# Mutating an antibody Fv against ribosomal protein uL24

The starting design is an antibody Fv, a paired heavy and light variable domain, that has no reliably modelled position on its target, the bacterial large ribosomal subunit protein uL24.

Target: MRTMKIKTGDRVEVLAGKDRGKSGKVIQTFPPERRVVVEGLGRLTRHLRARGNQKGQLVTFWRPVDVSNVALLCPKCGKKTRVGAKTLDTGKRVRVCKKCHETI

Starting Fv: VH: EVKLVESGGGLVQPGGSLKLSCATSGFTFSSSSMYWVRQNSEKRLEWVAFIKYDGSRKFYADIVKGRFTISRDNAKNTLYLQMSRLKSEDTAMYYCTRERTLRIGDVLIPLGLVDWGQGTLVTVSA VL: DIQMTQTTSSLSASLGDRVTISCRASQDVGYQLNWYQQKPDGTVKLLIFYVKALQSGVPSRFSGSGSGTDYSLTISNLEQEDIATYFCQQGLRFPLTFGGGTKLEIL

Structure prediction before any mutation:
């Protein structure tokens, strides 16, 4: 099973689509869909229909982007990078920047 | 009418195993992602596991990883939870729940746990 | 993990009252805040999703509000059927987490 390596709180740059080149913080993940929401991007609004005696409702959502279309901005070296992993002597798995090789 | 009916709970000793079932009707099960949520004796609700509508993705709470397996049989409209190496802290009422979603393009946005079964009680005691 | 706290575990009110149940998150959960009702017989249903959107079939006397880390469920014109325990829940990220619940009793 493939685990998403991008987590809430990471800063990412969008690599494709109309937001290509824009960056922001990941504020939500959708692991089942392999999607993330990047702060400030993809805002949309949907009108949910009234039912019975309930009024119709306007709800704001943010369109998730495919995790393959974002790259981590490494907090240590600042470069766009792919995320690696290593197992520490304690058995704990950590993420590693593939460009500067620091733990993320 | 949406129905979710859990079964398979019971009294088991520590280290034992149980398999829970959730029989469903009244909605398109094969299009619905599903959860197991449990409620302990202190009435706290705790998410246990998730399975995507097509079975392609499964996620577990850390405290059950490696011990519990969620699965589904879309031909029988049934959700399962295989529990192994049970501990006293697994004692709880186990609920089968259905995820509500909103489709945006090819993505399904979760909007909460819209349908809940009545629960099945699991008691782990020496 | 995101901790959800409902500091009021039990609350009593009279028929017709307006009651407010509070929920605090350990960090900003955005719009990913839901409310559930659990009746005394154990039956659970979704009341409110995305902070303030009412689930189908939920009476309009229920409303939700809040942002950031602080959220509220308000029941106006309290009715006998509203005897239940109310839970908030964040959907921002796994593990999904619930508040400890607020049990509502009618005097």
């Amino acid at each position: 099973m493939r685990t998403m390596k991008i987590k809430t709180g990471d800063r990412v740059e969008v690599l494709a689509g109309k937001d290509r080149g824009k960056s922001g913080k990941v504020i939500q993940t959708f692991p089942p869909e392999r999607r993330v929401v990047v702060e400030g991007l993809g805002r949309l609004t949907r009108h949910l229909r009234a039912r019975g005696n309930q009024k119709g409702q306007l709800v704001t959502f943010w369109r998730p982007v495919d995790v393959s279309n974002v790259a981590l901005l490494c907090p240590k070296c600042g470069k766009k990078t792919r995320v690696g992993a290593k197992t520490l002597d304690t058995g704990k798995r950590v993420r590693v920047c593939k460009k500067c090789h620091e733990t993320i | 009418e949406v129905k979710l009916v859990e079964s398979g709970g019971g009294l088991v000793q520590p280290g034992g195993s149980l398999k829970l079932s959730c029989a469903t009707s009244g909605f398109t099960f094969s299009s619905s992602s599903m959860y197991w949520v449990r409620q302990n004796s202190e009435k706290r609700l705790e998410w246990v596991a998730f399975i995507k509508y097509d079975g392609s993705r499964k996620f577990y709470a850390d405290i059950v990883k490696g011990r519990f397996t969620i699965s589904r049989d879309n031909a029988k409209n049934t959700l399962y939870l295989q529990m192994s190496r049970l501990k006293s802290e697994d004692t709880a009422m186990y609920y089968c729940t259905r995820e509500r979603t909103l489709r945006i393009g090819d993505v399904l946005i979760p909007l909460g746990l819209v349908d809940w079964g009545q629960g099945t009680l699991v008691t782990v005691s020496a | 993990d995101i901790q959800m706290t409902q500091t009021t575990s039990s609350l009593s009110a009279s028929l017709g009252d307006r009651v407010t149940i509070s929920c605090r998150a350990s960090q900003d959960v955005g719009y990913q805040l839901n409310w559930y009702q659990q009746k005394p017989d154990g039956t659970v249903k979704l009341l409110i999703f995305y902070v303030k959107a009412l689930q189908s079939g939920v009476p309009s006397r229920f409303s939700g509000s809040g942002s950031g880390t602080d959220y509220s469920l308000t029941i106006s014109n309290l009715e006998q059927e509203d005897i239940a325990t109310y839970f908030c829940q964040q959907g921002l990220r796994f593990p999904l987490t619930f508040g400890g619940g607020t049990k509502l009793e009618i005097l």

All structures and outcomes here come from computation, not from measurement. Each mutant is built on the best design so far, called the parent sequence. Antibody residues carry the prefix H: or L: and are numbered sequentially along each chain, while unprefixed residues belong to the target.

## H:V107E

In silico, the H:V107E mutant's affinity declines relative to the parent sequence. The mutation replaces a small hydrophobic side chain in CDR-H3 with a negative charge, which is costly to bury. Neither version docks reliably, so no particular contact can be blamed.

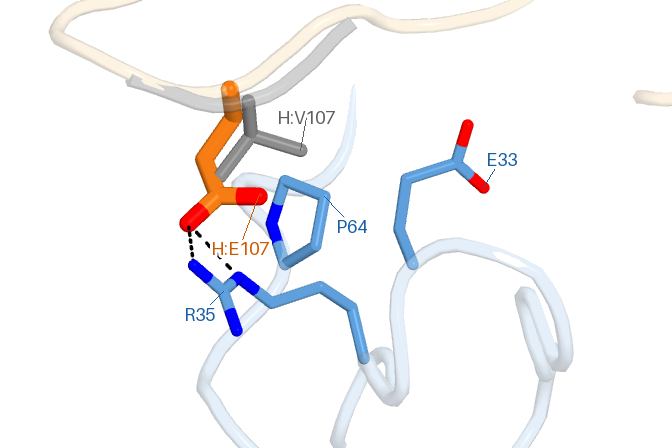
H:V107E near Glu33, Arg35 and Pro64, with the old side chain in gray, the new one in orange and target residues in blue. Here and below, any dashes link polar atoms that lie close in one sampled model; the text follows the consensus of the predictions, so the two can differ.

## L:F49Y

Relative to the parent sequence, L:F49Y weakens the predicted association with the target. It adds only a hydroxyl to a framework ring beside CDR-L2. The site may dislike polarity, but the pose is too uncertain to tell.

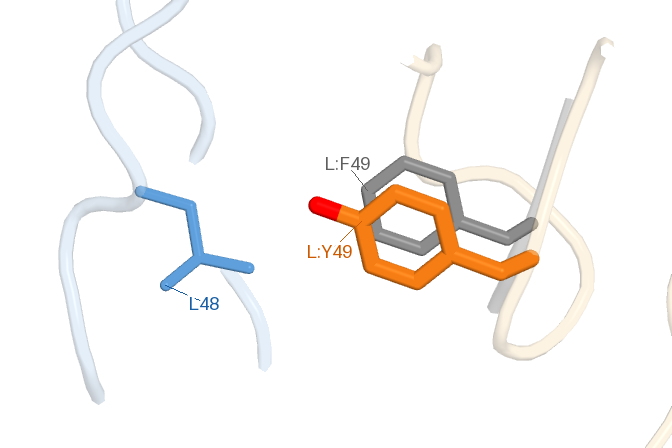
L:F49Y beside target Leu48.

## L:L54T

The binder bearing L:L54T is predicted to stick about as well as the parent sequence. Unlike the parent, it settles into a defined pose, where L:Thr54 in CDR-L2 hydrogen-bonds to Gln54 and, through its backbone, to Gln57. These bonds bring no clear advantage, and the mutation is not kept.

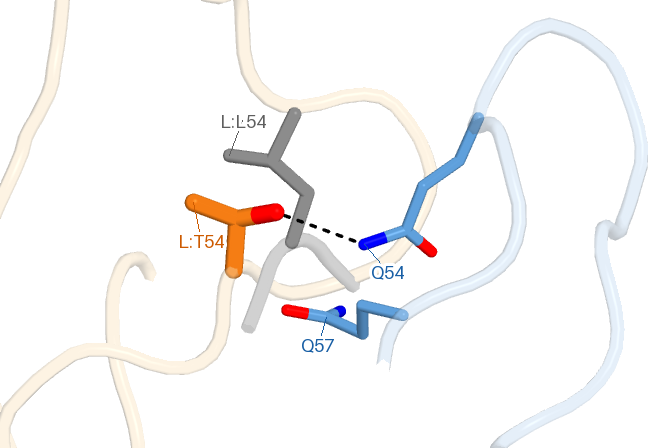
L:L54T with target Gln54 and Gln57.

## H:R57V

The computed affinity of the H:R57V mutant is on par with that of the parent sequence. Trading a long, positive CDR-H2 side chain for a short hydrophobic one leaves the docking unresolved, and H:Arg57 stays.

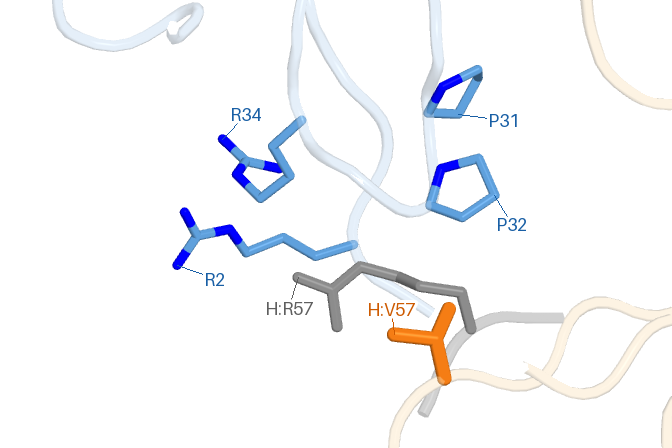
H:R57V near target Arg2, Pro31, Pro32 and Arg34.

## H:R103F/H:V107G/H:I109G/L:Y50V

Together, H:R103F/H:V107G/H:I109G/L:Y50V weaken the modelled association. CDR-H3 exchanges a charge for a ring and loses two branched side chains, while CDR-L2 loses an aromatic. The glycines could loosen the loop and remove packing surface, but there is no dependable pose, and the four effects cannot be separated.

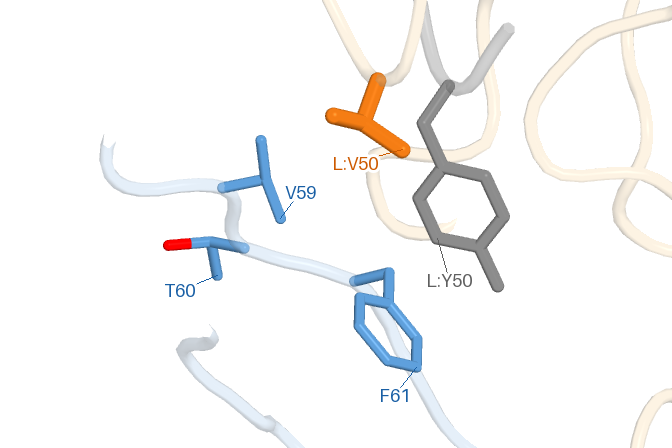
L:Y50V with target Val59, Thr60 and Phe61.

## L:R93K

The binder bearing L:R93K is expected to hold the target as well as the parent sequence does. This conservative CDR-L3 swap preserves the positive charge and leaves the placement uncertain. It is not carried forward.

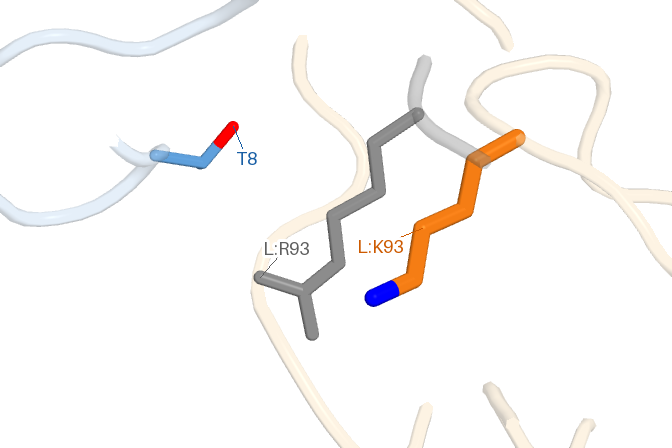
L:R93K near target Thr8.

## H:R103E/H:V107D/H:L108A/L:R93H

In silico, affinity falls for the H:R103E/H:V107D/H:L108A/L:R93H mutant. CDR-H3 becomes more acidic and less hydrophobic, CDR-L3 loses an arginine, and no clear pose emerges. The result echoes the earlier acid at H:107, although any of the four mutations could contribute.

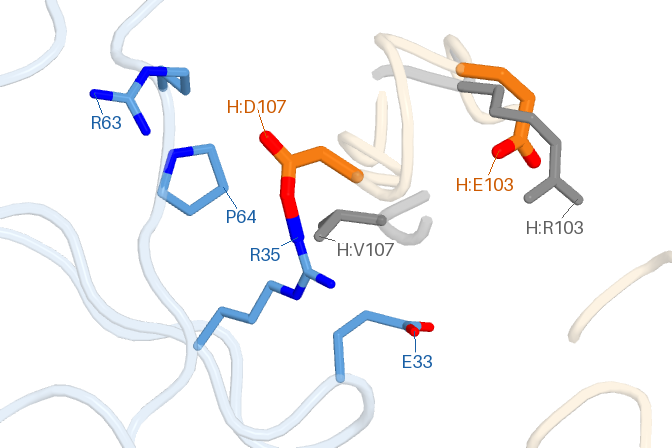
H:V107D and H:R103E near target Glu33, Arg35, Arg63 and Pro64.

## H:I109Y

Relative to the parent sequence, H:I109Y greatly strengthens the predicted association. The Fv now docks in a defined way, with H:Tyr109 of CDR-H3 lying against Phe30, Phe61 and Pro64. Aromatic rings and proline offer broad nonpolar faces, which a flat ring probably covers better than a branched isoleucine can. This mutant becomes the parent sequence.

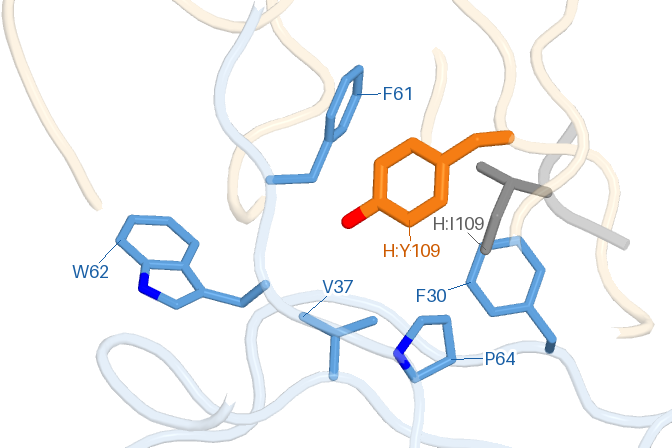
H:I109Y among target Phe30, Val37, Phe61, Trp62 and Pro64.

## L:G30V

The binder bearing L:G30V is predicted to stick less well than the parent sequence. In CDR-L1, L:Gly30 only grazes Thr8 and Ile27, whereas valine rests against Ile27. Its neighbors pay a price: L:Tyr31 loses its own packing on Ile27, and L:Asp28 its salt bridge with Lys25.

Farther away, H:Ile104 leaves Pro64, while H:Arg57 reaches Pro32 and L:Tyr50 reaches Val59. A branched side chain may disturb this loop more than its new contact is worth.

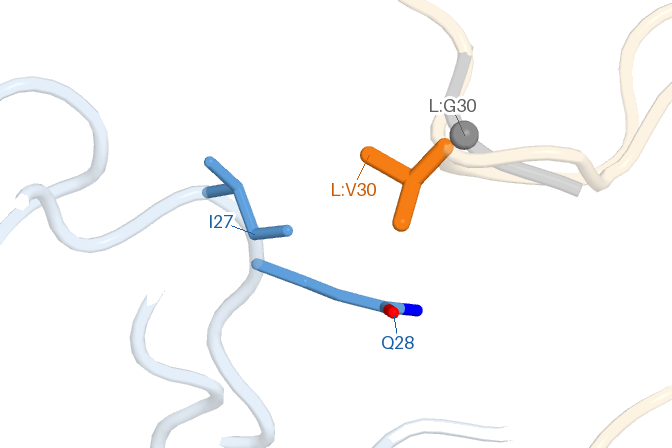
L:G30V with target Ile27 and Gln28, the old binder laid onto the new pose.

## H:Y109I/H:D115Q/L:V29P/L:Y31F

Computed affinity drops sharply for the H:Y109I/H:D115Q/L:V29P/L:Y31F mutant, and the defined pose disappears. Gone are the ring that met Phe30, Phe61 and Pro64 and the hydroxyl of L:Tyr31, a residue that hydrogen-bonded to Glu39 and packed against Ile27 and Trp62. H:Asp115 had no lasting contact and L:Val29 only brushed Ile27, though proline could reshape CDR-L1.

Reversing the earlier gain at H:109 is a likely cause, but the other mutations may add to the damage.

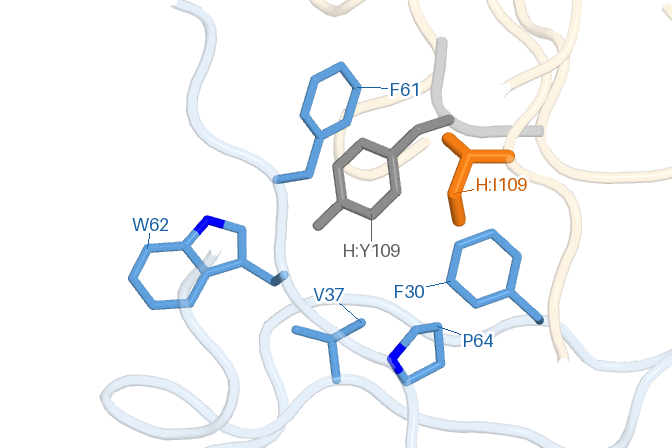
H:Y109I among target Phe30, Val37, Phe61, Trp62 and Pro64.

## H:V114P

H:V114P leaves the predicted association essentially unchanged. Neither valine nor proline makes lasting contact with the target from this late CDR-H3 position, which may be why the loop tolerates the swap. The parent sequence keeps valine.

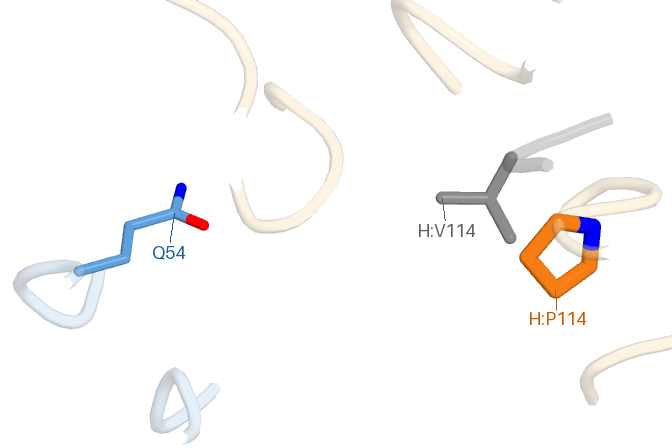
H:V114P near target Gln54.

## L:G30I

The binder bearing L:G30I is expected to grip the target less well than the parent sequence. Isoleucine packs against Ile27 where glycine hardly reached, and the pose shifts. As with valine, H:Arg57 and L:Tyr50 gain contacts, while L:Tyr31 loses Ile27, L:Asp28 loses Lys25 and H:Ile104 loses Pro64. The repeat suggests that branching close to the backbone fits poorly here.

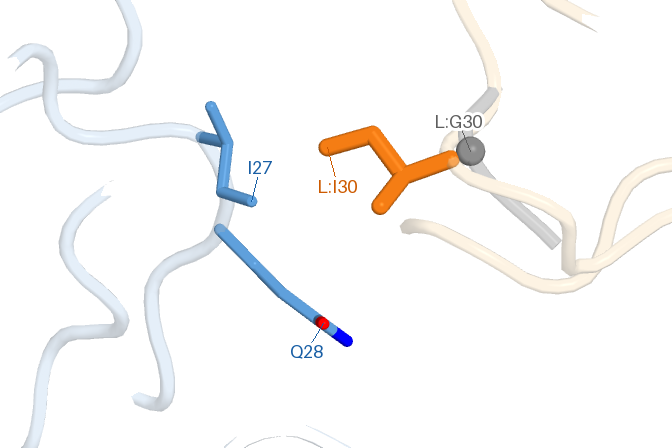
L:G30I with target Ile27 and Gln28, the old binder laid onto the new pose.

## L:G30Q

In silico, the L:G30Q mutant's affinity matches that of the parent sequence. Glutamine goes well beyond glycine's light touch, packing against Thr8 and Gln28 and hydrogen-bonding with Gln28 and Thr29. L:Asp28 also gains a hydrogen bond to Thr8, and L:Tyr50 engages Gln28. In exchange, L:Tyr31 loses its hydrogen bond to Glu39, and the Lys25 salt bridge and the H:Ile104 contact with Pro64 vanish again.

Gains and losses seem to cancel, and glycine stays. Unlike valine and isoleucine, glutamine leaves L:Tyr31 packed on Ile27, which may explain why it is tolerated.

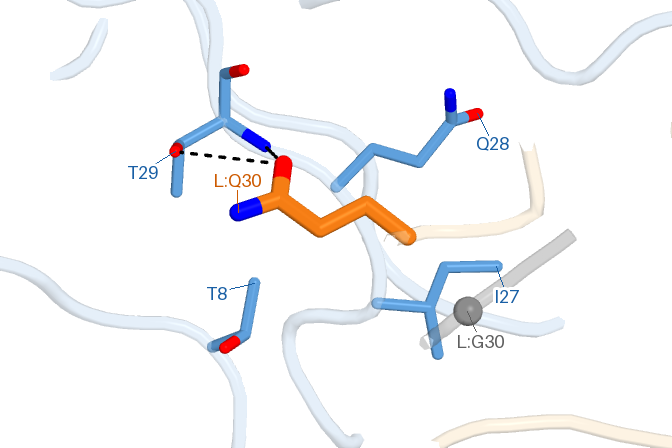
L:G30Q with target Thr8, Ile27, Gln28 and Thr29.

## L:F49S

Relative to the parent sequence, L:F49S weakens the modelled association. L:Phe49 lies against Leu48, Gln57 and Val59, whereas serine scarcely reaches Leu48. A new hydrogen bond from H:Arg100 to the backbone of Arg49 does not make up the difference. Since tyrosine also fared worse in the starting design, the site appears to prefer a large, wholly nonpolar side chain.

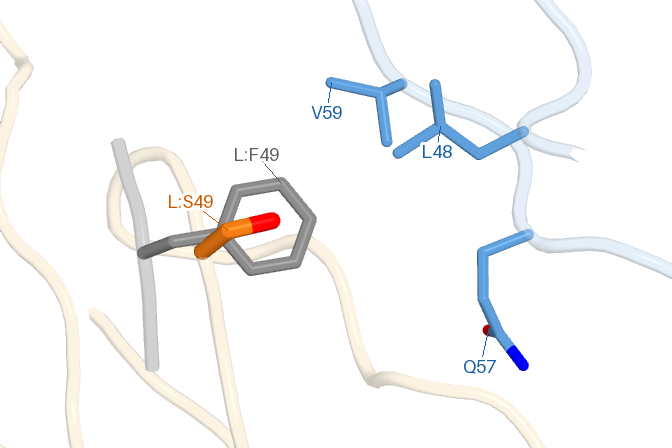
L:F49S with target Leu48, Gln57 and Val59.

## H:Y109F

The binder bearing H:Y109F is predicted to stick better than the parent sequence. Without its hydroxyl, the ring keeps Phe30, Phe61 and Pro64 and also packs against Gln28 and Val37. In this setting it probably nestles more closely into the hydrophobic patch, with no polar group to accommodate. The mutation is carried forward.

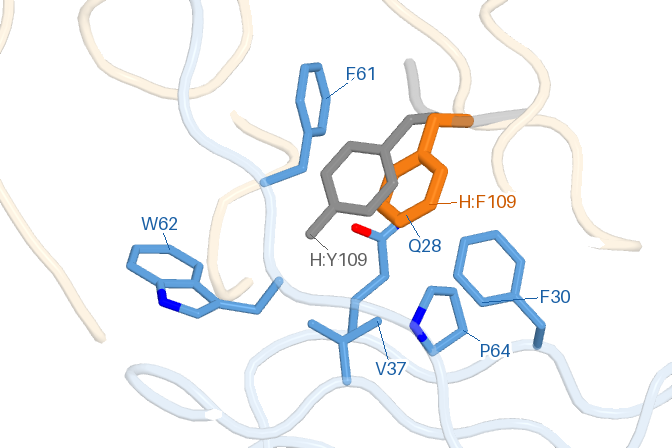
H:Y109F among target Gln28, Phe30, Val37, Phe61, Trp62 and Pro64.

## H:V107M/H:V114A/L:Y50H/L:R93Q

The computed affinity of the H:V107M/H:V114A/L:Y50H/L:R93Q mutant falls below that of the parent sequence. Methionine keeps valine's contacts with Phe30, Glu33, Arg35 and Pro64, and H:114 remains out of steady contact. L:His50 retains Phe61 while adding Val59 and a hydrogen bond to the Thr60 backbone. L:Gln93 hydrogen-bonds to Thr8, which arginine only skimmed.

The pose shifts, however. H:Phe50 and H:Lys52 meet Pro32, and H:Lys52 forms a salt bridge with Glu33, but H:Phe109 loses Gln28 and Val37, and H:Leu111 loses Leu48. The lost packing may outweigh the new polar bonds, though no single mutation can be held responsible.

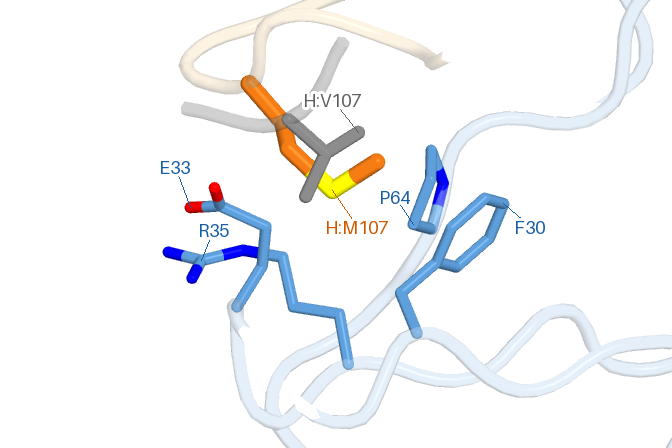
H:V107M with target Phe30, Glu33, Arg35 and Pro64.

## H:R100W/H:L102V/H:V107I/H:F109Y

Relative to the parent sequence, H:R100W/H:L102V/H:V107I/H:F109Y strengthen the predicted association. All four lie in CDR-H3. H:Arg100 had no stable partner, whereas tryptophan spreads over Leu48, Arg49 and Ala50. The shorter H:Val102 keeps Leu48 and Phe61 but gives up Arg46, and H:Ile107 retains valine's partners. H:Tyr109 loses Gln28, holds the rest of its patch and hydrogen-bonds to the Trp62 backbone.

Elsewhere, H:Val2 packs against Arg51, H:Ile104 against Arg46, and H:Arg98 hydrogen-bonds to the Ala50 backbone, while H:Leu111 leaves Leu48 and L:Ala53 leaves Val59. The tryptophan's added surface is a plausible contributor, but the gain belongs to the whole set and does not show that tyrosine now beats phenylalanine. All four mutations are kept.

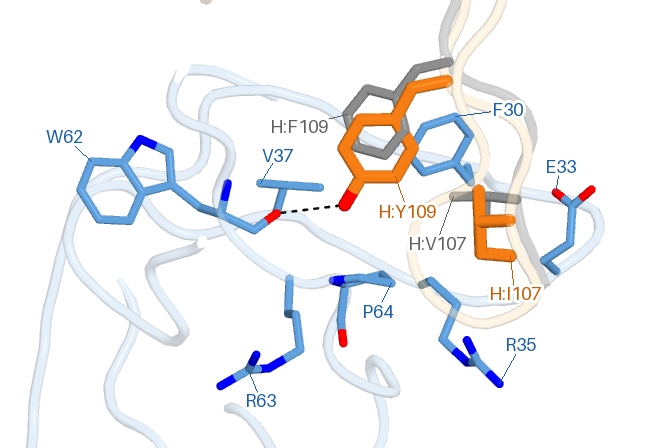
H:F109Y and H:V107I with target Phe30, Glu33, Arg35, Val37, Trp62, Arg63 and Pro64.

## The final design

The best design overall differs from the start by H:R100W/H:L102V/H:V107I/H:I109Y. It has a well-defined modelled interface and is predicted to bind far better than the starting Fv.

Final Fv: VH: EVKLVESGGGLVQPGGSLKLSCATSGFTFSSSSMYWVRQNSEKRLEWVAFIKYDGSRKFYADIVKGRFTISRDNAKNTLYLQMSRLKSEDTAMYYCTREWTVRIGDILYPLGLVDWGQGTLVTVSA VL: DIQMTQTTSSLSASLGDRVTISCRASQDVGYQLNWYQQKPDGTVKLLIFYVKALQSGVPSRFSGSGSGTDYSLTISNLEQEDIATYFCQQGLRFPLTFGGGTKLEIL

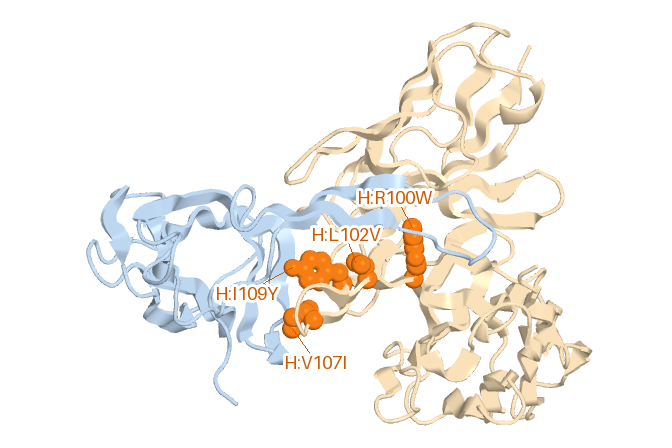
The final complex, with the target in pale blue, the binder in pale orange and side chains that differ from the start as orange spheres.

## What the target wants from a binder

Above all, the predictions favor an aromatic ring at H:109, set against Phe30, Val37, Phe61 and Pro64. Phenylalanine wins the direct comparison, while tyrosine serves in the best combination. Hydrophobic CDR-H3 residues extend this core: H:Ile107 on Phe30 and Pro64, H:Val102 and H:Leu111 on Phe61, H:Ile104 on Leu44 and Phe61, and H:Trp100 along Leu48 to Ala50. Their individual contributions remain untested.

In the light chain, the models favor phenylalanine at L:49, over Leu48 and Val59, and glycine or glutamine at L:30, leaving L:Tyr31 on Ile27. Polar contacts complete the final interface: L:Tyr31 bonds to Glu39, L:Gln32 and L:Tyr50 to Gln28, and the acids H:Asp106, H:Asp115 and L:Asp28 pair with Arg35, Arg51 and Lys25, respectively.

The predictions argue against an acid at H:107, losing the ring at H:109, a hydroxyl-bearing side chain at L:49, and valine or isoleucine at L:30. They also give little reward for extra hydrogen bonds that come at the expense of existing packing.